# Mutations in an antibody Fv directed against HPr

The target was the phosphocarrier protein HPr from Clostridia.

Target sequence: MVSEKVIVLNPTGLHARPAAQLIKTAAQFKSHIIISKDNQQGSAKSLIALLGLGIRQGTEITVMAEGPDEEDALSSLIELIRSGFGELKSY

Starting Fv, numbered sequentially along each chain: VH: EVQLVESGGGLVQPKGSLKLSCAASGFTFSSNAMNWVRQAPGKGLEWVARISSKRFNYVTYYADSVKDRFTISRDDSQSMLYLQMNNLKTEDTAMYYCVRIPYTYWGQGTSVTVSS VL: DIQMTQSPASLSASVGETVTITCRASGNIKNYLAWFQQKQGKSPQLLVYNANNLADGVPSRFSGSGSGTQYSLKINSLQPEDFGSYYCQHRDNKSSTFGGGTKLEIK

Predicted starting complex, target first:
Amino acid sequence: MVSEKVIVLNPTGLHARPAAQLIKTAAQFKSHIIISKDNQQGSAKSLIALLGLGIRQGTEITVMAEGPDEEDALSSLIELIRSGFGELKSY
Amino acid sequence: EVQLVESGGGLVQPKGSLKLSCAASGFTFSSNAMNWVRQAPGKGLEWVARISSKRFNYVTYYADSVKDRFTISRDDSQSMLYLQMNNLKTEDTAMYYCVRIPYTYWGQGTSVTVSS
Amino acid sequence: DIQMTQSPASLSASVGETVTITCRASGNIKNYLAWFQQKQGKSPQLLVYNANNLADGVPSRFSGSGSGTQYSLKINSLQPEDFGSYYCQHRDNKSSTFGGGTKLEIK
Repeated sequence: MVSEKVIVLNPTGLHARPAAQLIKTAAQFKSHIIISKDNQQGSAKSLIALLGLGIRQGTEITVMAEGPDEEDALSSLIELIRSGFGELKSY
Repeated sequence: EVQLVESGGGLVQPKGSLKLSCAASGFTFSSNAMNWVRQAPGKGLEWVARISSKRFNYVTYYADSVKDRFTISRDDSQSMLYLQMNNLKTEDTAMYYCVRIPYTYWGQGTSVTVSS
Repeated sequence: DIQMTQSPASLSASVGETVTITCRASGNIKNYLAWFQQKQGKSPQLLVYNANNLADGVPSRFSGSGSGTQYSLKINSLQPEDFGSYYCQHRDNKSSTFGGGTKLEIK
């Protein structure tokens, strides 16, 4: 199991379109991927779970991955989040 | 858009050396594990080497067929991936591809021919 | 290390036929298997990941199935653009292993 904290930088946070992008990326990995905010968590592969976390610009979240590709999964998700989902200038 | 461009291939004699390069753009290079995959003429795909990202401390892995002869390395400041190939054999003749994880981004390849 | 045995090595079929390519792993790979298509002179392209998920843009006539050590790629209603080579792949955070490949030729 691997994890990292990251601050959500894009103006809309994990609203529907950024959440859909995150799910699409997460679906490429076999690992279980969990997003945590405070004491609440949800699967990175579930739109309803992600929207339910209420993640906005400036929110610190923890991304956790566990499985045979956990390192690649964590790296890909962290980089997508840090890139701002196309709502920031190019990375 | 993600781009991977290999270079440095060519004709080399057995026991010679060659260094391949892959220039990466369109993504944060330092955050991605990188691989070399090769394909001998008329043959299938063979994984060669992997180097992990900065987060995972640049750990390297090699196929048994190239272990101790090839060295994968990276320069994150230049967004470059390298493959140093030493003590080359005719069996190393192949097209060499640079590949980003997940395996959805492949370069066009650079050709290496090891022949007397 | 996991070994991947792919069959058949070559296959000829007519447009409109259904074909099946198989891969057998030397141990349980728990559906962590991908399928790639490689057209002549081109780099490989991902078709299927995690055994049964189609990659973006892949026509629905392609499907993957299997579990444990036995996996299959099925192409329904074969089209002229489907000829080329196909490879299965297992990978983890350390290494990757490809099957030997299947060359699909259209009659």

All structures and binding effects described here came from computation rather than measurement.

1. Light-chain Asn93→Arg could be thought of as a predicted downgrade to binding. In the starting design, this CDR-L3 asparagine hydrogen-bonded to the backbone of HPr Pro68 and Glu71 and lay against Asp69 and Glu71. Arginine might have seemed suited to such acidic surroundings, but the mutant could not be placed reliably on the target. Loss of the asparagine's close polar fit was a possible cause.

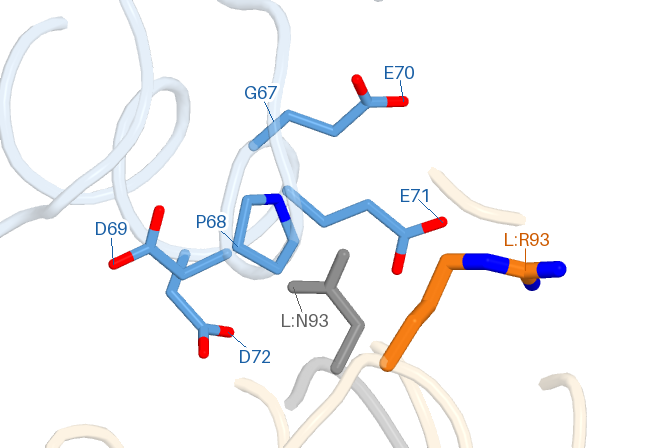
Light-chain Asn93→Arg beside HPr Gly67 to Asp72, with the old side chain in gray, the new one in orange and target residues in blue. Dashes in these pictures mark polar contacts in a single prediction; a bond that most other predictions lack is treated as absent in the text.

2. With heavy-chain Phe56→Leu, the Fv was predicted to bind HPr far less avidly. The CDR-H2 phenylalanine had rested against HPr Val2 and Glu71. No dependable model of the mutant complex emerged, which suggested that hydrophobicity alone could not replace the flat ring.

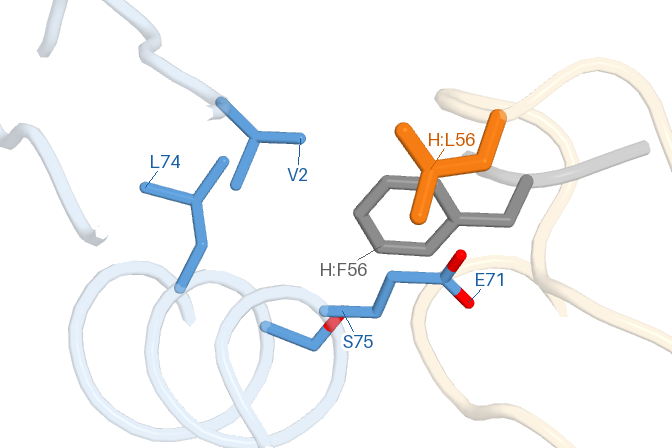
Heavy-chain Phe56→Leu with HPr Val2, Glu71, Leu74 and Ser75.

3. Light-chain Tyr32→Leu/Tyr49→His was expected to lower affinity for HPr. Tyr32, in CDR-L1, had contacted HPr Lys30, Pro68 and Asp69 and hydrogen-bonded to Asp69, while framework Tyr49 covered HPr Ala27 and Gln28. Leucine has no hydrogen-bonding side chain and histidine offers a smaller ring, but the mutant's position was uncertain and neither mutation was tested alone.

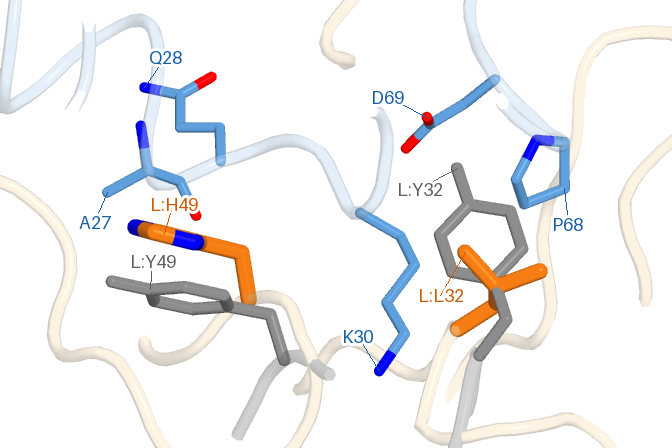
Light-chain Tyr32→Leu/Tyr49→His with HPr Ala27, Gln28, Lys30, Pro68 and Asp69.

4. Heavy-chain Phe56→Trp/light-chain Asn93→Ser amounted to a large downgrade in modelled binding. The pair enlarged the ring next to HPr Val2 and Glu71 and shortened the side chain that had reached the backbone of HPr Pro68 and Glu71. Either could have spoiled the fit, and no trustworthy arrangement was obtained to distinguish them.

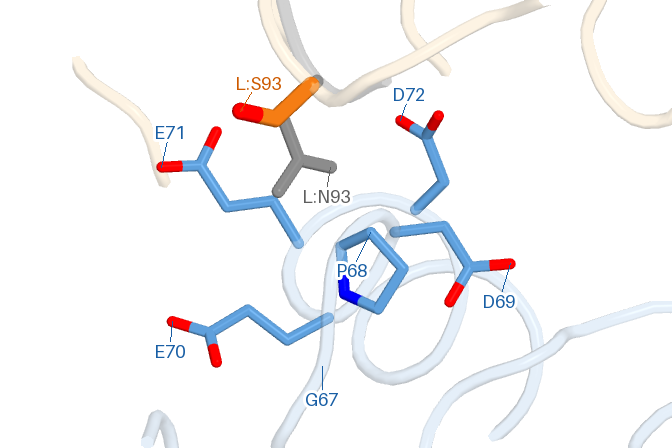
Light-chain Asn93→Ser, superimposed on the earlier design's pose, beside HPr Gly67 to Asp72.

5. With heavy-chain Phe56→Val, the Fv was predicted to bind less avidly. Valine is short and branched and probably could not span HPr Val2 and Glu71, although its contacts remained unresolved. Together with the leucine and tryptophan mutants, this pointed to a preference for phenylalanine's particular size and shape.

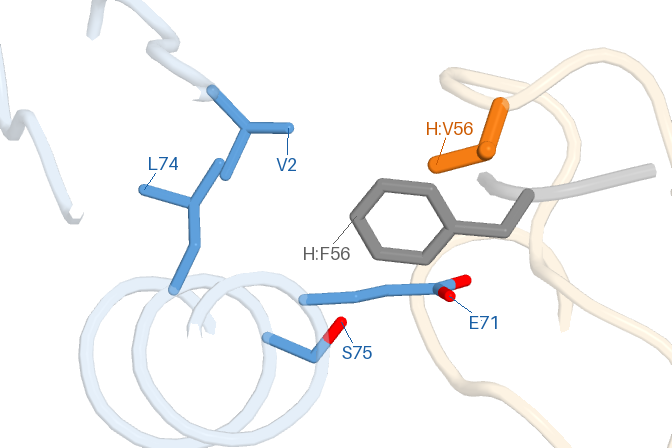
Heavy-chain Phe56→Val with HPr Val2, Glu71, Leu74 and Ser75.

6. Light-chain Tyr32→Glu/Asn50→Ile was expected to lower affinity sharply. Asn50, in CDR-L2, had only grazed HPr Ala27 to Lys30, whereas Tyr32 had supplied both packing and a hydrogen bond. A carboxylate in place of that ring might have been repelled by HPr Asp69. The binding mode was uncertain, however, and the isoleucine could also have contributed.

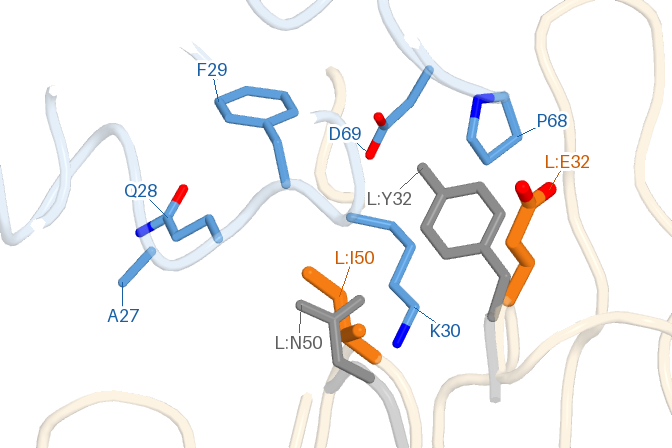
Light-chain Tyr32→Glu/Asn50→Ile, superimposed on the earlier design's pose, with HPr Ala27 to Lys30, Pro68 and Asp69.

7. Heavy-chain Thr28→Leu/light-chain Tyr49→Lys could be regarded as a severe downgrade to predicted binding. It removed the CDR-H1 threonine that hydrogen-bonded to HPr Glu79 and exchanged the ring over HPr Ala27 and Gln28 for a flexible, charged chain. The complex could not be modelled with confidence, and the two effects were not separated.

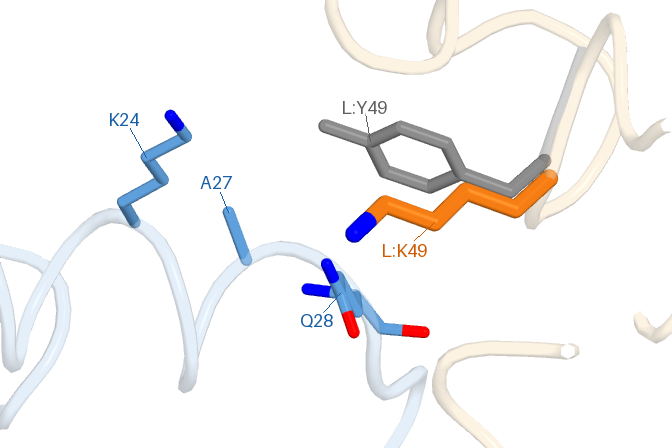
Light-chain Tyr49→Lys, superimposed on the earlier design's pose, with HPr Lys24, Ala27 and Gln28.

8. With light-chain Asn31→Trp, the Fv was predicted to bind much less avidly. This CDR-L1 asparagine had made only marginal contact with HPr Lys30, so lost interactions hardly explained the result. The mutant had no well-defined placement, perhaps for lack of room for the indole. The starting design remained the running best.

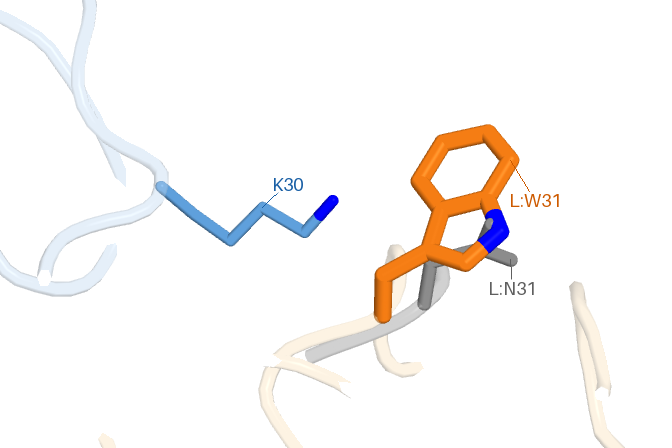
Light-chain Asn31→Trp with HPr Lys30.

9. Light-chain Lys30→Asp was expected to raise affinity, and the mutant became the running best. Both the old and the new CDR-L1 side chain merely brushed the target's own Lys30. Because charges act at a distance, replacing repulsion with attraction was a plausible explanation even without a new close contact.

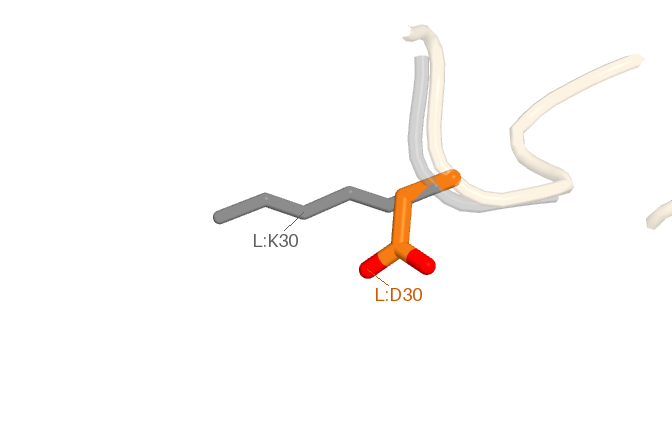
Light-chain Lys30→Asp, with no HPr residue near enough to be drawn.

10. Heavy-chain Ala33→Val represented a large downgrade to computed binding. The CDR-H1 alanine had lightly touched HPr Asp72, and valine also skimmed Ser75. Elsewhere, light-chain Tyr32 lost its packing against HPr Pro68, while new hydrogen bonds joined heavy-chain Ser31 to HPr Arg82 and heavy-chain Arg55 to the backbone of HPr Ser3. These mixed changes did not account for so large a loss, though the added bulk may have shifted the interface.

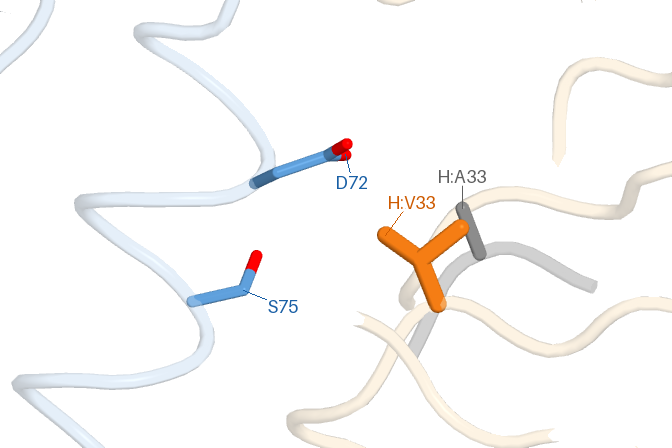
Heavy-chain Ala33→Val with HPr Asp72 and Ser75.

11. With light-chain Asn93→Ile, the modelled Fv bound far less avidly. Isoleucine still lay against HPr Glu71 but lost the contact with Asp69 and the hydrogen bonding to Pro68. A new salt bridge between light-chain Asp30 and HPr Lys30 did not compensate. This polar stretch of the target appeared to suit a purely hydrophobic side chain poorly.

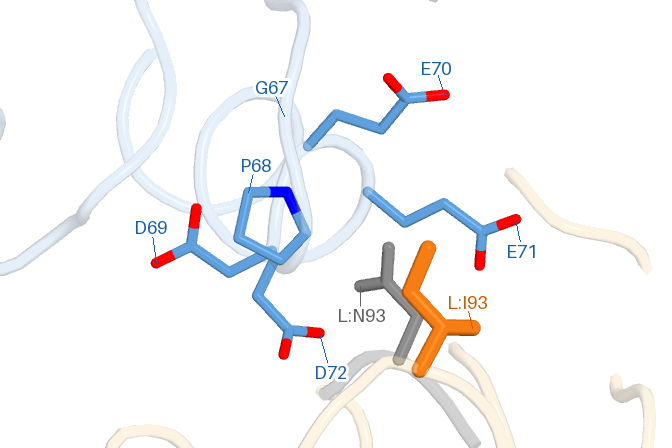
Light-chain Asn93→Ile beside HPr Gly67 to Asp72.

12. Heavy-chain Asn32→Leu/Ile101→Ala was expected to increase affinity, and both mutations were carried forward. In CDR-H1, position 32 traded a hydrogen bond to HPr Glu79 for packing against Ser75. In CDR-H3, alanine kept little of isoleucine's contact with HPr Asp72. Light-chain Arg91 lost its salt bridge to that aspartate, and light-chain Asn93 gained a hydrogen bond to the backbone of HPr Glu71. Better packing on the helix or relief of crowding could have outweighed the losses, but neither mutation was isolated.

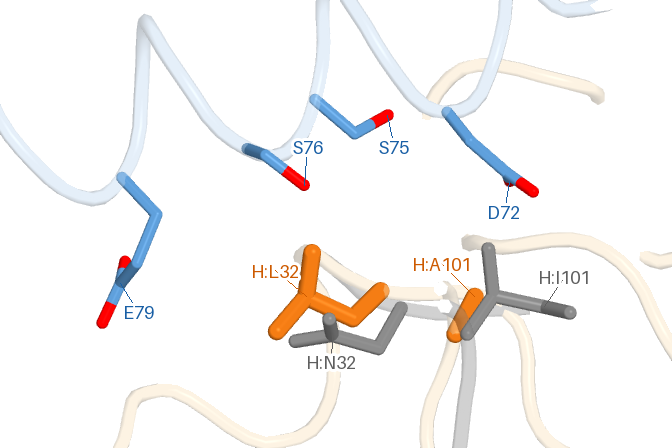
Heavy-chain Asn32→Leu/Ile101→Ala with HPr Asp72, Ser75, Ser76 and Glu79.

13. Heavy-chain Thr28→His/Leu32→Asn could be viewed as a downgrade to predicted binding. Histidine retained the backbone hydrogen bond to HPr Glu79 but not the one from threonine's side chain. The restored asparagine gave up the packing on HPr Ser75 and scarcely reached Glu79. This was consistent with a useful role for Leu32, although the histidine confounded the comparison.

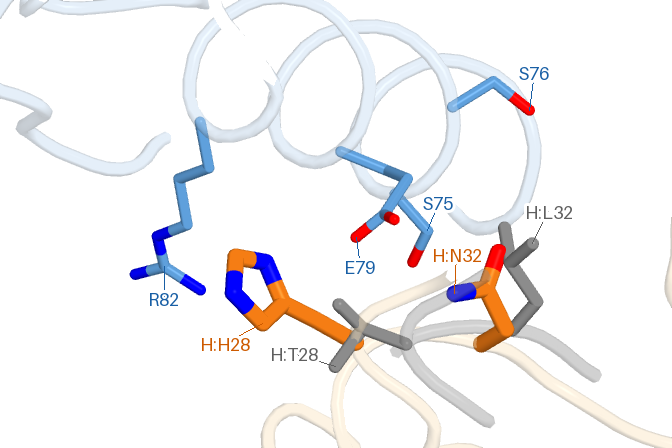
Heavy-chain Thr28→His/Leu32→Asn with HPr Ser75, Ser76, Glu79 and Arg82.

14. With heavy-chain Ser31→Glu, the Fv was predicted to bind more avidly, and it became the running best. The CDR-H1 glutamate preserved the backbone hydrogen bond to HPr Ser75, lay along Glu79 and formed a salt bridge with Arg82. Heavy-chain Leu32 gained contact with HPr Ser76, while heavy-chain Thr28 lost its side-chain hydrogen bond to HPr Glu79. The gain probably came from a longer, acidic side chain reaching the basic residue on this helix.

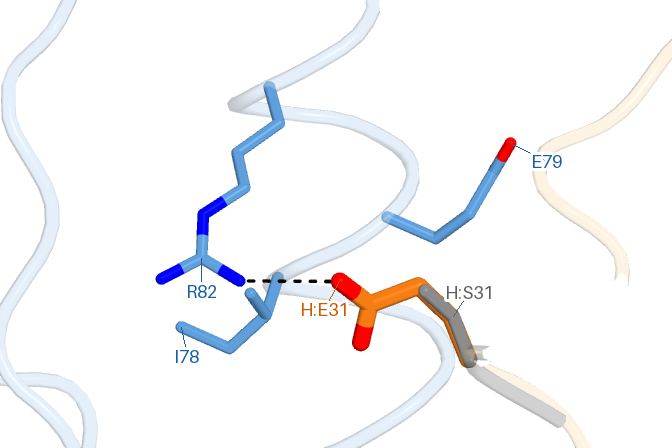
Heavy-chain Ser31→Glu with HPr Ile78, Glu79 and Arg82.

15. Heavy-chain Thr28→Phe/light-chain Asn93→Arg was expected to raise affinity, and both mutations were retained. Phenylalanine kept the backbone hydrogen bond and packing with HPr Glu79 and extended over Arg82 and Ser83. Arginine replaced the asparagine's contacts with a hydrogen bond to the backbone of HPr Gly67 and a salt bridge to Glu70. Heavy-chain Arg55 lost its interactions with HPr Leu74, Ser75 and Ile78. Since Asn93→Arg alone had been unfavorable in mutant 1, either the phenylalanine outweighed its cost or the altered background accommodated it better.

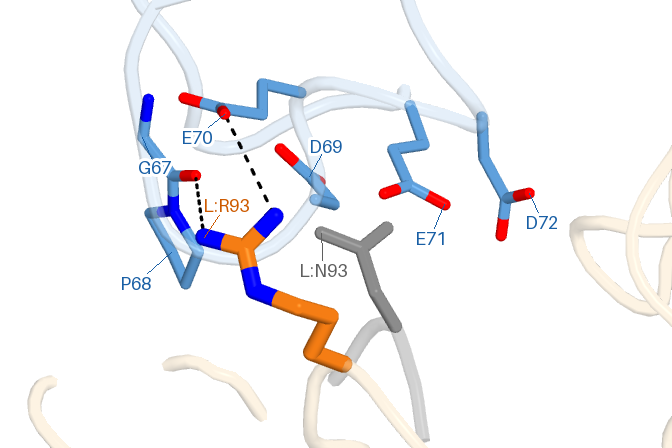
Light-chain Asn93→Arg beside HPr Gly67 to Asp72.

16. Heavy-chain Phe28→Thr/light-chain Arg93→Asp amounted to a downgrade in modelled binding. Threonine kept only the backbone hydrogen bond to HPr Glu79. Aspartate hydrogen-bonded to the target's backbone but forfeited the Glu70 salt bridge and brought negative charge close to HPr Glu71 and Asp72. Heavy-chain Arg55 recovered its helix contacts, while light-chain Tyr32 lost its hydrogen bond to HPr Asp69. Charge repulsion, loss of the ring's packing or both could have been responsible.

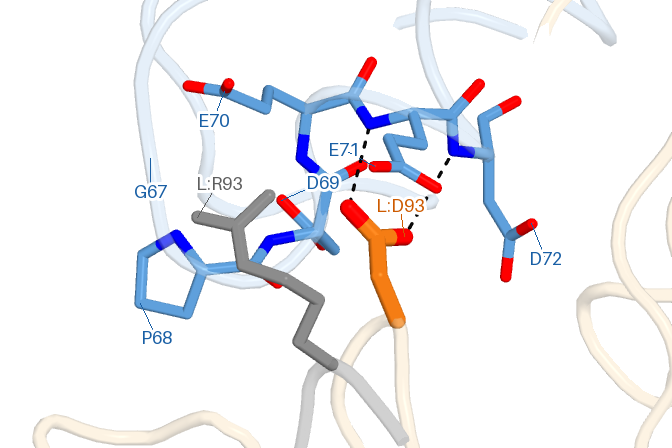
Light-chain Arg93→Asp beside HPr Gly67 to Asp72.

The best design overall was mutant 15, with a confidently modelled interface and far better predicted binding than the starting Fv. It carried heavy-chain Thr28→Phe/Ser31→Glu/Asn32→Leu/Ile101→Ala and light-chain Lys30→Asp/Asn93→Arg.

Final Fv: VH: EVQLVESGGGLVQPKGSLKLSCAASGFFFSELAMNWVRQAPGKGLEWVARISSKRFNYVTYYADSVKDRFTISRDDSQSMLYLQMNNLKTEDTAMYYCVRAPYTYWGQGTSVTVSS VL: DIQMTQSPASLSASVGETVTITCRASGNIDNYLAWFQQKQGKSPQLLVYNANNLADGVPSRFSGSGSGTQYSLKINSLQPEDFGSYYCQHRDRKSSTFGGGTKLEIK

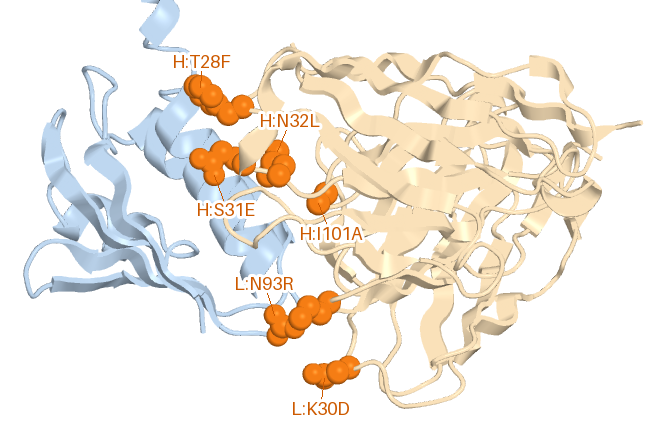
The whole final complex, with HPr in pale blue, the Fv in pale orange and side chains that differ from the start as orange spheres.

The predictions favored a binder that matched HPr's charges locally. The best-isolated gains were acidic residues at light-chain 30 and heavy-chain 31, facing HPr Lys30 and Arg82. In the final model, heavy-chain Arg50 and Arg55 and light-chain Arg93 paired with HPr Asp72, Glu4 and Glu70, respectively, although none was shown to be beneficial on its own.

The favored packing came largely from rings: heavy-chain Phe56 on HPr Val2 and Glu71, heavy-chain Pro102 on HPr Phe29, light-chain Tyr32 on HPr Lys30, Pro68 and Asp69, and light-chain Tyr49 on HPr Ala27 and Gln28. Hydrophobic side chains at heavy-chain 28 and 32 covered the HPr helix from Ser75 to Ser83, with support only from paired mutations.

The predictions argued against aliphatic replacements for heavy-chain Phe56, added bulk at heavy-chain 33 or light-chain 31, and isoleucine at light-chain 93. Less directly, they also disfavored replacing the light-chain interface tyrosines or placing an acidic side chain beside HPr Glu71 and Asp72.